The starting design is a 65-residue minibinder that lies against an LTD domain-containing protein from Amycolatopsis.

Target sequence: MTVFSALLLLLALAGPPAEGAGRPLVKIHEVLGGRAGYLDLHNTGSGTAELGGWTVQSCDGHAVPTELATLPAGSALAPGAHFLVVGLDFGGTAAQQVVVPSITGTGETLLDRRRARVDSVAWDPASPCREKDAAVPCPGLAESRDAFSRDTDDNRADFGCVPPADSRQYRGSLP

Starting design: MKKLYFKSKDGKNTIEVEIDEENNTYRIRFDGLPPTDYELSKKDGEKLLKKHVDFFGLKLVKEEE

Structure prediction before any mutation:
Amino acid sequence: MTVFSALLLLLALAGPPAEGAGRPLVKIHEVLGGRAGYLDLHNTGSGTAELGGWTVQSCDGHAVPTELATLPAGSALAPGAHFLVVGLDFGGTAAQQVVVPSITGTGETLLDRRRARVDSVAWDPASPCREKDAAVPCPGLAESRDAFSRDTDDNRADFGCVPPADSRQYRGSLP
Amino acid sequence: MKKLYFKSKDGKNTIEVEIDEENNTYRIRFDGLPPTDYELSKKDGEKLLKKHVDFFGLKLVKEEE
């Protein structure tokens, strides 16, 4: 019984009626830079998000954003669940993840299958990946939204600095 | 240039990897989706592939040079 088996059971439970009625709403919840870092994607909506083919771009000042990850097919993210993009040296485990060499840049942008921006954050005022005012830089800490991943489209208002998380904090420690 | 093809036992996940050892470049394509290019040392590239193989339960099914 692997994560993929549990995913099939979840799809059956959240199947035709719930998916047709619910709307996914995926937000960047938290980001820690580096090889031990992570990008935490949080579905705050009422429907399952099908993340396959979504992409993450890393932003670094005025530089052209680079592709960080393409999310695997079958990456179904249930309401309230978290999907992690993790660096090579990430010390935890997550129920749903993809591995990249490092969480790079001074900002990250999440794009859907049609390359539309779903959410974005930067802690560099020069970055085009910021929403309105850039988040306060968090040396040695993670950039994080609140438990509900509220998004006012202003990174400075939405993100603060928190201690880095491990995989236990992503399994629904906050409703 | 070396190309590796991985597939999970149930066939639901595939990874295609193109490795350019001269430029330390790994091009990784999940499930036929658009690929991502990474500049990685051989050690880090092997670590990245091992983590994906382990997480998705993959087996190497083809290798080309």

The binder's loop from Asp31 to Pro34 covers the target around Thr70, Pro72 and Ala73, with binder Phe30 alongside. On the binder's fourth strand, Thr36 and Tyr38 form hydrogen bonds to the target backbone. Its helix rests on a nonpolar patch around target Leu88 and Val99, where binder Asp44 and Lys47 form salt bridges with target Arg35 and Asp89, respectively. All structures and effects on binding described here are computed, not measured.

## Variant 1

The binder substitutions Asn23→Asp and Leu33→Phe are predicted to weaken binding. Leu33 fits against target Gly53, Thr70, Pro72 and Ala73, whereas phenylalanine only grazes target Gly53, Thr55 and Arg115. Loop position 23 has no lasting contact in either form, so a ring too bulky for the leucine's site is the likelier cause.

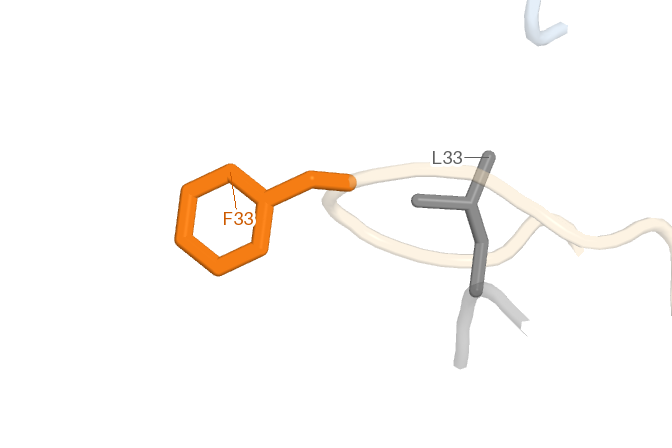
Leu33→Phe, with the old binder laid onto the new pose and no target residue near enough to draw; close-ups show old side chains gray, new ones orange and target residues blue. Here and below, any dashes link polar atoms that lie close in one sampled model; a bond that most other predictions lack is treated as absent in the text.

## Variant 2

With Glu22→Asp and Tyr38→Phe, the design is much less likely to bind, by the model. Tyr38 forms a hydrogen bond to the backbone of target Leu68 and leans on target Val100 and Pro101, while Glu22 lies outside the interface. The variant cannot be placed reliably, perhaps because phenylalanine lacks the tyrosine hydroxyl.

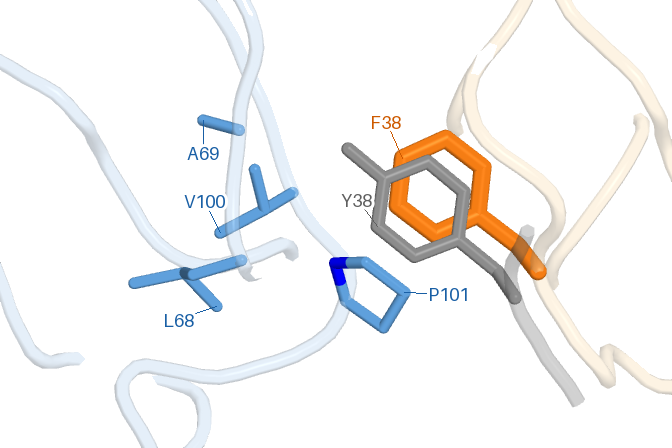
Tyr38→Phe beside target Leu68, Ala69, Val100 and Pro101.

## Variant 3

Asp44→Leu and Lys51→Gln, both in the helix, are predicted to destabilize the complex greatly. Leucine cannot replace the salt bridge from Asp44 to target Arg35, and glutamine shortens the chain that Lys51 lays across target Leu88 and Val99. No dependable arrangement emerges, and either loss could be responsible.

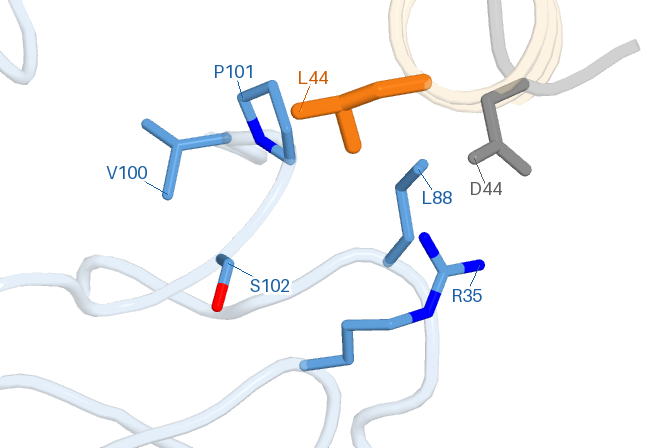
Asp44→Leu, laid onto the earlier pose, near target Arg35, Leu88 and Pro101.

## Variant 4

When Asp44→Leu is paired with Asp31→Glu, predicted binding is much weaker. Asp31 forms a hydrogen bond to the backbone of target Ala73, which a longer side chain may upset, though the new geometry is uncertain. The loss shared with variant 3 points toward the salt bridge with target Arg35, without isolating it.

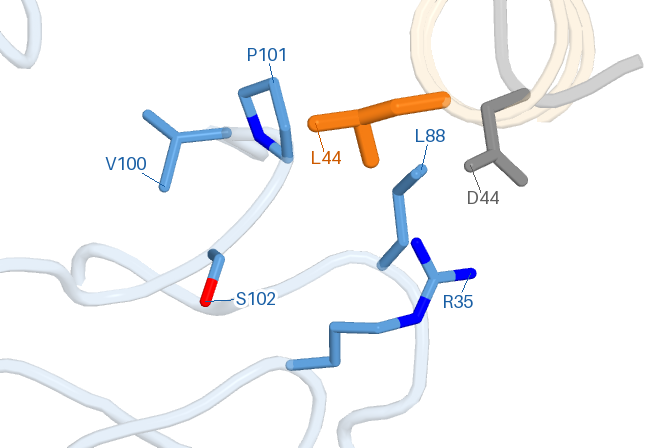
Asp44→Leu, superimposed on the earlier pose, with target Arg35, Leu88 and Val100.

## Variant 5

His52→Leu alone is computed to be strongly unfavorable. From the helix, His52 both touches target Val99 and forms a hydrogen bond to its backbone. With leucine the binder finds no well-defined position, suggesting that a purely nonpolar side chain is a poor partner for this exposed stretch of backbone.

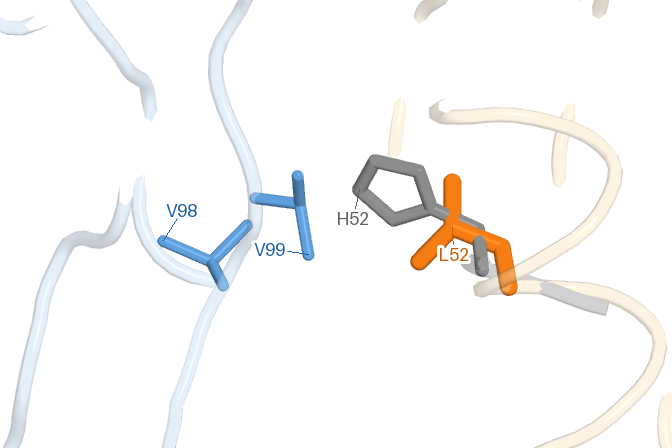
His52→Leu, laid onto the earlier pose, beside target Val98 and Val99.

## Variant 6

Ile15→Leu is predicted to strengthen binding, and this variant replaces the start as the working design. Neither residue, on the second strand, holds a contact with the target. Hydrogen bonds from binder Thr36 to target Thr70 and from binder His52 to the target Val99 backbone actually disappear, so the contacts do not explain the gain.

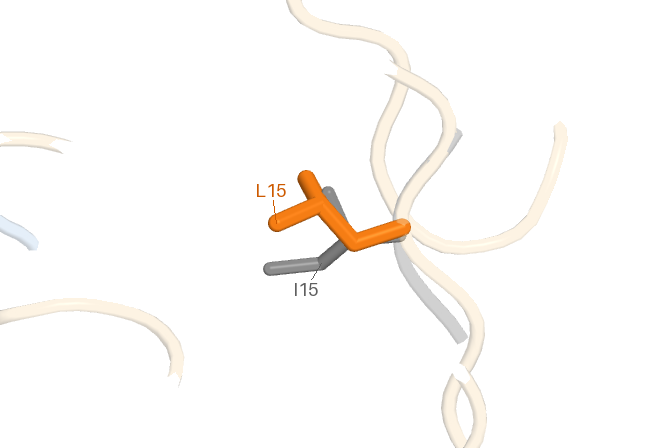
Ile15→Leu, with no target residue near enough to draw.

## Variant 7

Combining Phe30→Ile with Leu40→Phe makes predicted binding much weaker. In the working design these strand residues meet target prolines, Phe30 at Pro72 and Leu40 at Pro101. The variant has no trustworthy placement although both positions stay hydrophobic, which suggests that shape matters at one or both.

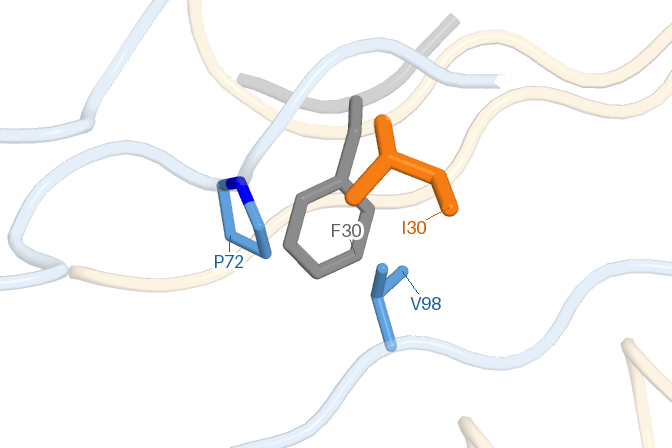
Phe30→Ile, laid onto the earlier pose, near target Pro72 and Val98.

## Variant 8

Lys51→Tyr and Phe56→Tyr are predicted to destabilize the complex severely. The first puts a rigid ring where a flexible chain lies on target Leu88 and Val99, and the second adds a hydroxyl to the ring touching target Pro72. Either might crowd the helix face, but the modelled complex is too uncertain to tell.

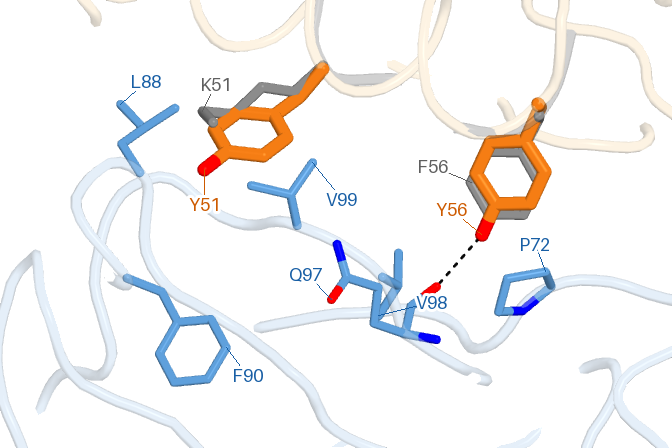
Lys51→Tyr and Phe56→Tyr among target Pro72, Leu88, Phe90 and Val99.

## Variant 9

Val17→Phe with Tyr38→Phe is computed to be highly unfavorable. Phe38 keeps the contact with target Pro101 but loses the hydrogen bond to the target Leu68 backbone, again implicating the hydroxyl. Position 17 stays out of the interface, although a large ring on the second strand could also disturb the binder's fold.

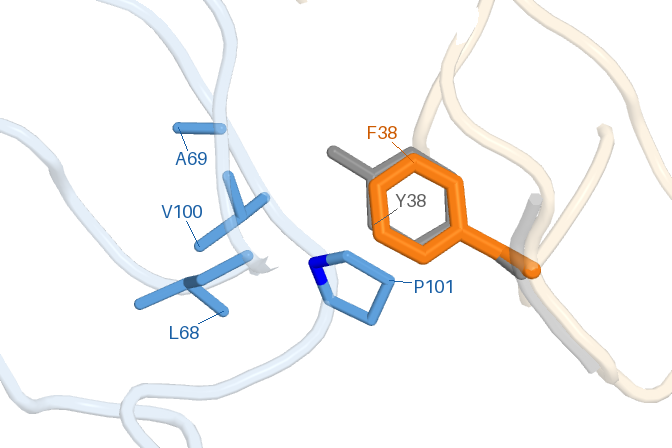
Tyr38→Phe with target Leu68, Ala69, Val100 and Pro101.

## Variant 10

Asn13→Arg and Gly45→Ala are predicted to stabilize the complex, and both join the working design. Asn13 only brushes target Ala73, whereas the longer arginine reaches from its loop to form a hydrogen bond with that residue's backbone. Ala45 makes no steady contact but may firm up the helix, so the credit cannot be divided. Elsewhere, binder His52 regains its bond to target Val99, and binder Phe30 and Phe55 pick up target Val98 and Thr93, respectively.

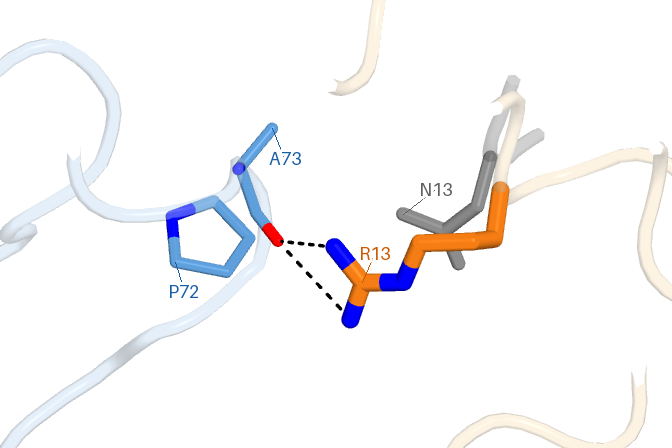
Asn13→Arg beside target Pro72 and Ala73.

## Variant 11

Predicted binding is weaker with Phe30→Ile and His52→Ile. Ile30 retains target Pro72 but no longer reaches target Val98, while Ile52 loses the backbone hydrogen bond to target Val99 and scarcely meets that residue. This is consistent with a preference for a broad ring at position 30 and a polar group at 52.

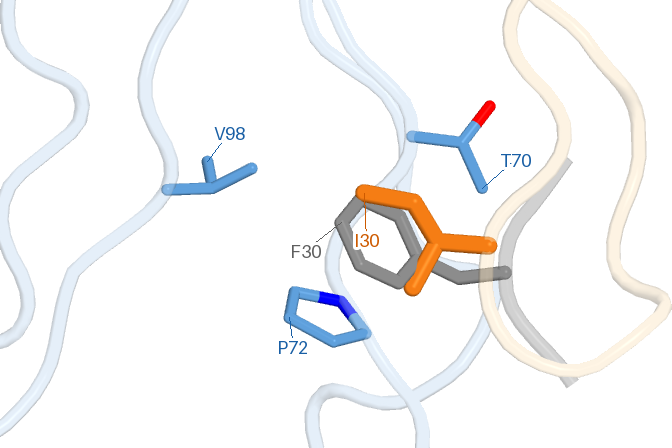
Phe30→Ile near target Thr70, Pro72 and Val98.

## Variant 12

Val17→Ile and Glu39→Lys leave predicted binding essentially unchanged and are not kept. Neither strand position engages the target before or after, which may be why even a charge reversal is tolerated. Binder Leu48 loses touch with target Pro101 at no evident net cost.

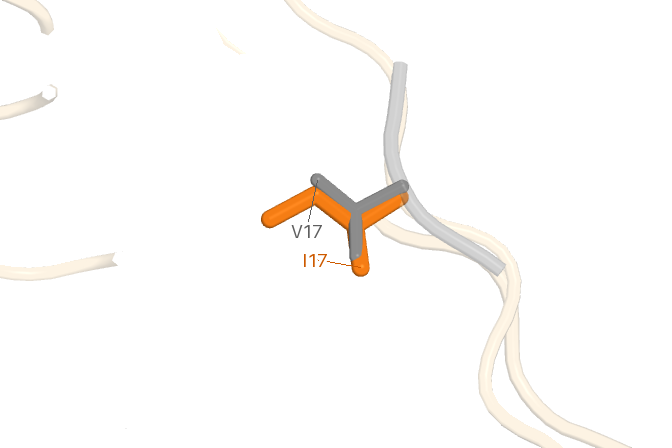
Val17→Ile, with no target residue close enough to show.

## Variant 13

With Ser8→Asp and His52→Asn, the design is more likely to bind, by the model, and both substitutions are carried forward. Asn52 preserves the contact and backbone hydrogen bond with target Val99, while loop position 8 remains outside the interface. Binder Lys51 trades its packing against target Leu88 for a hydrogen bond to that backbone, and binder Phe56 returns to target Pro72. The compact amide may let the helix settle better, though Asp8 could contribute indirectly.

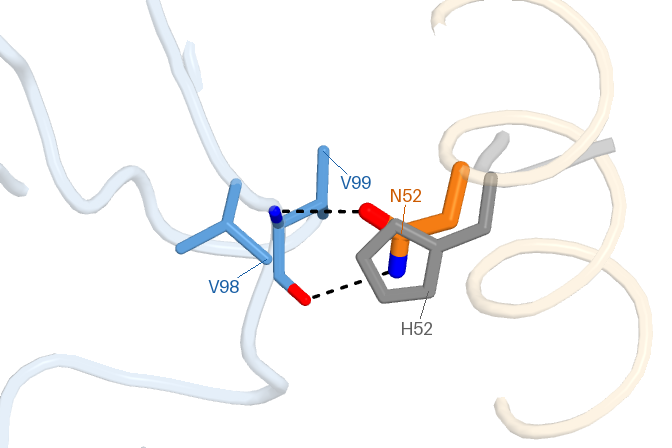
His52→Asn beside target Val98 and Val99.

## Variant 14

Phe30→Arg and Thr36→Phe are predicted to weaken binding greatly. Arg30 gains a hydrogen bond to the target Val99 backbone, and Phe36 covers target Glu67 through Thr70, which threonine only skims. However, position 30 leaves target Pro72, binder Pro34 loses its backbone bond to target Thr70, and binder Phe55 leaves target Thr93. The new contacts apparently cannot repay these losses, or the likely cost of a charge in a nonpolar site.

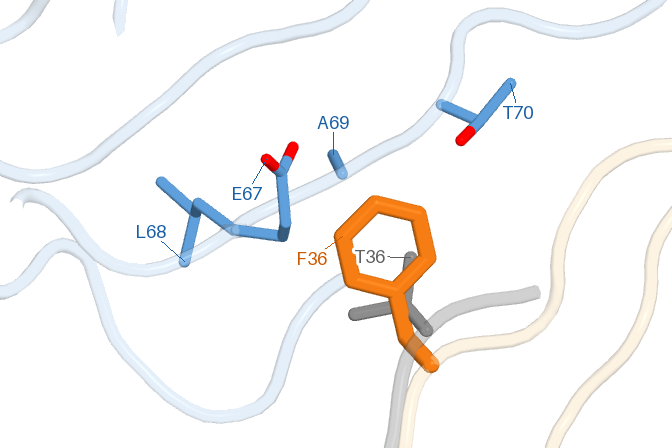
Thr36→Phe along target Glu67, Leu68, Ala69 and Thr70.

## Variant 15

Tyr38→Met by itself makes the design far less likely to bind, by the model. Methionine is hydrophobic, but it offers neither a ring for target Pro101 nor a hydroxyl for the target Leu68 backbone. No convincing complex forms, and here the loss traces to position 38 alone.

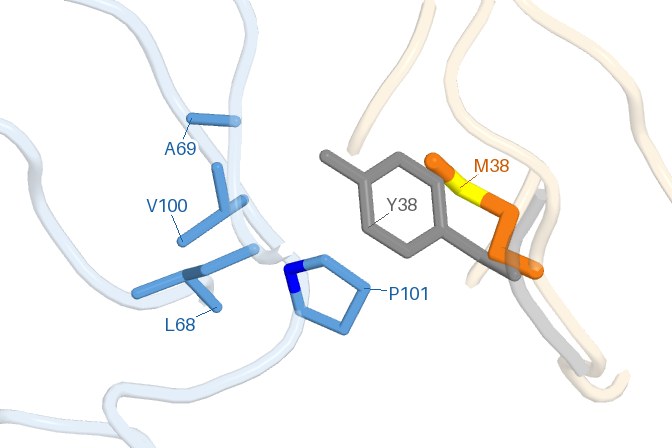
Tyr38→Met near target Leu68, Ala69, Val100 and Pro101.

## Variant 16

Phe55→Arg with Phe56→Ile is computed to be about neutral, so the working design stands. Phe55 lies against target Thr93, Gln96 and Gln97; arginine keeps only Gln97 but adds a hydrogen bond to its backbone. Ile56 gives up target Pro72, and the binder also loses the Leu33 contact with target Ala73 and the Lys51 bond to target Leu88. Gains and losses may balance, or these rings may contribute little.

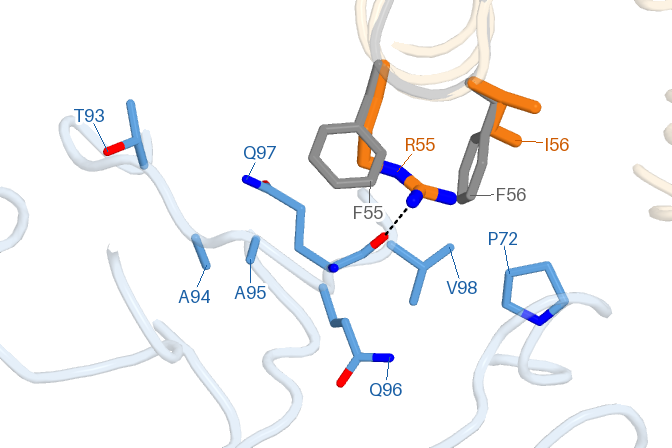
Phe55→Arg and Phe56→Ile with target Pro72, Thr93, Gln96 and Gln97.

## Variant 17

Asp44→Pro and Phe56→Asp are predicted to destabilize the complex sharply. Proline removes the salt bridge to target Arg35 and may distort the helix, while aspartate brings a charge to the nonpolar contact with target Pro72. With the binder's placement unresolved, both explanations remain open.

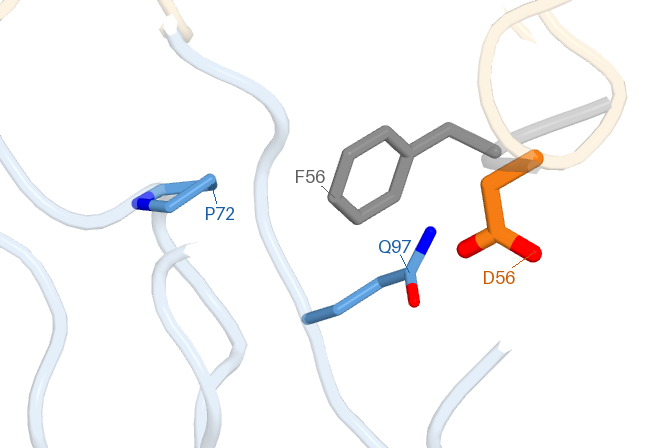
Phe56→Asp, laid onto the earlier pose, near target Pro72 and Gln97.

## Variant 18

After Tyr38→Pro, predicted binding is far weaker. Proline cannot supply the tyrosine's hydrogen bond to target Leu68, and no reliable binding geometry is found. Lacking a backbone NH, it probably also disrupts the binder's fourth strand.

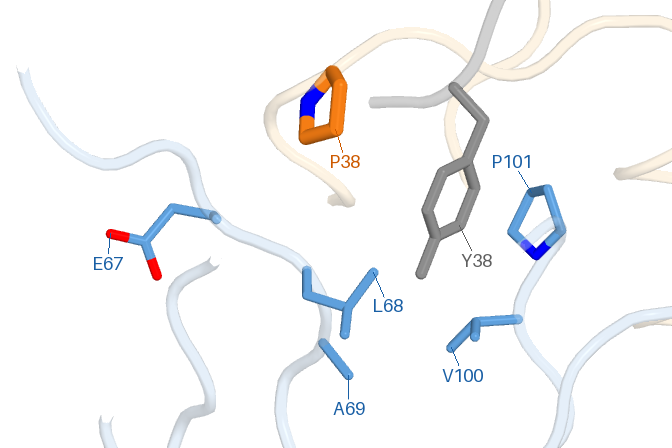
Tyr38→Pro, laid onto the earlier pose, near target Glu67, Leu68 and Pro101.

## Variant 19

Leu33→Ala and Asn52→Tyr are computed to be very unfavorable. Leu33 spans target Gly52, Gly53, Thr70, Pro72 and Ala73, whereas alanine hardly reaches even Thr70. Tyr52 keeps the contact and hydrogen bond with target Val99, so the emptied loop site is the more obvious cause. The larger ring may share the blame, since binder Phe30, Leu48 and Lys51 also lose interactions.

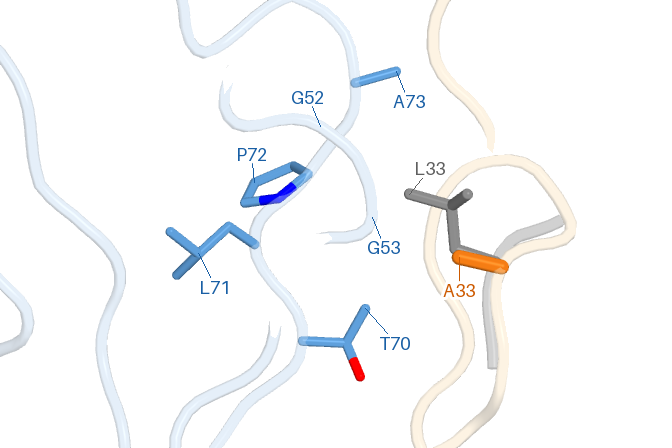
Leu33→Ala against target Gly52, Gly53, Thr70, Pro72 and Ala73.

## The resulting design

Variant 13 is the best design overall. It carries Ser8→Asp, Asn13→Arg, Ile15→Leu, Gly45→Ala and His52→Asn. Its predicted binding is much stronger than that of the starting design, and its interface is modelled with confidence.

Final sequence: MKKLYFKDKDGKRTLEVEIDEENNTYRIRFDGLPPTDYELSKKDAEKLLKKNVDFFGLKLVKEEE

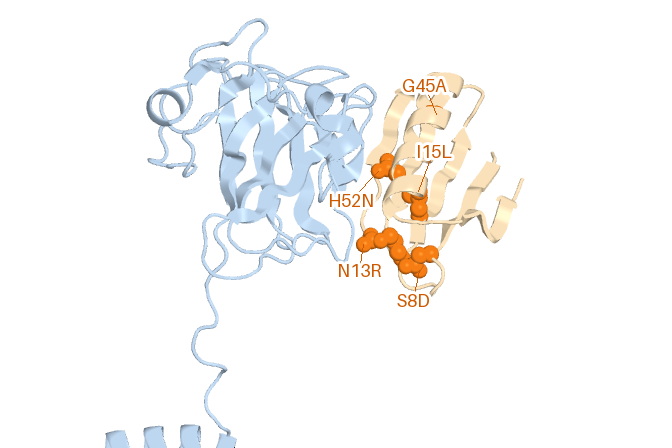
The final complex, with the target pale blue, the binder pale orange and side chains that differ from the start as orange spheres.

The predictions favor a binder that offers polar side chains to this target's exposed backbone. The clearest case is binder Tyr38, with a hydroxyl for target Leu68 and a ring for target Pro101. A compact hydrogen-bonding residue such as asparagine at binder position 52 appears to suit target Val99, while binder Arg13 and Asp31 both engage target Ala73.

Around these bonds, the predictions favor fitted nonpolar contacts and paired charges, although the evidence comes from double substitutions. On the binder, that means leucine at 33, phenylalanine at 30, flexible lysine at 51 and aspartate at 44, opposite target Arg35. Binder Lys47 and Leu48 also support the modelled interface but are untested, and positions 55 and 56 allow some variation. The changes to avoid, by the model, are replacing Tyr38, making position 52 purely nonpolar, enlarging or shrinking Leu33, removing the charge at 44, and putting a charge at 30 or 56, next to target Pro72.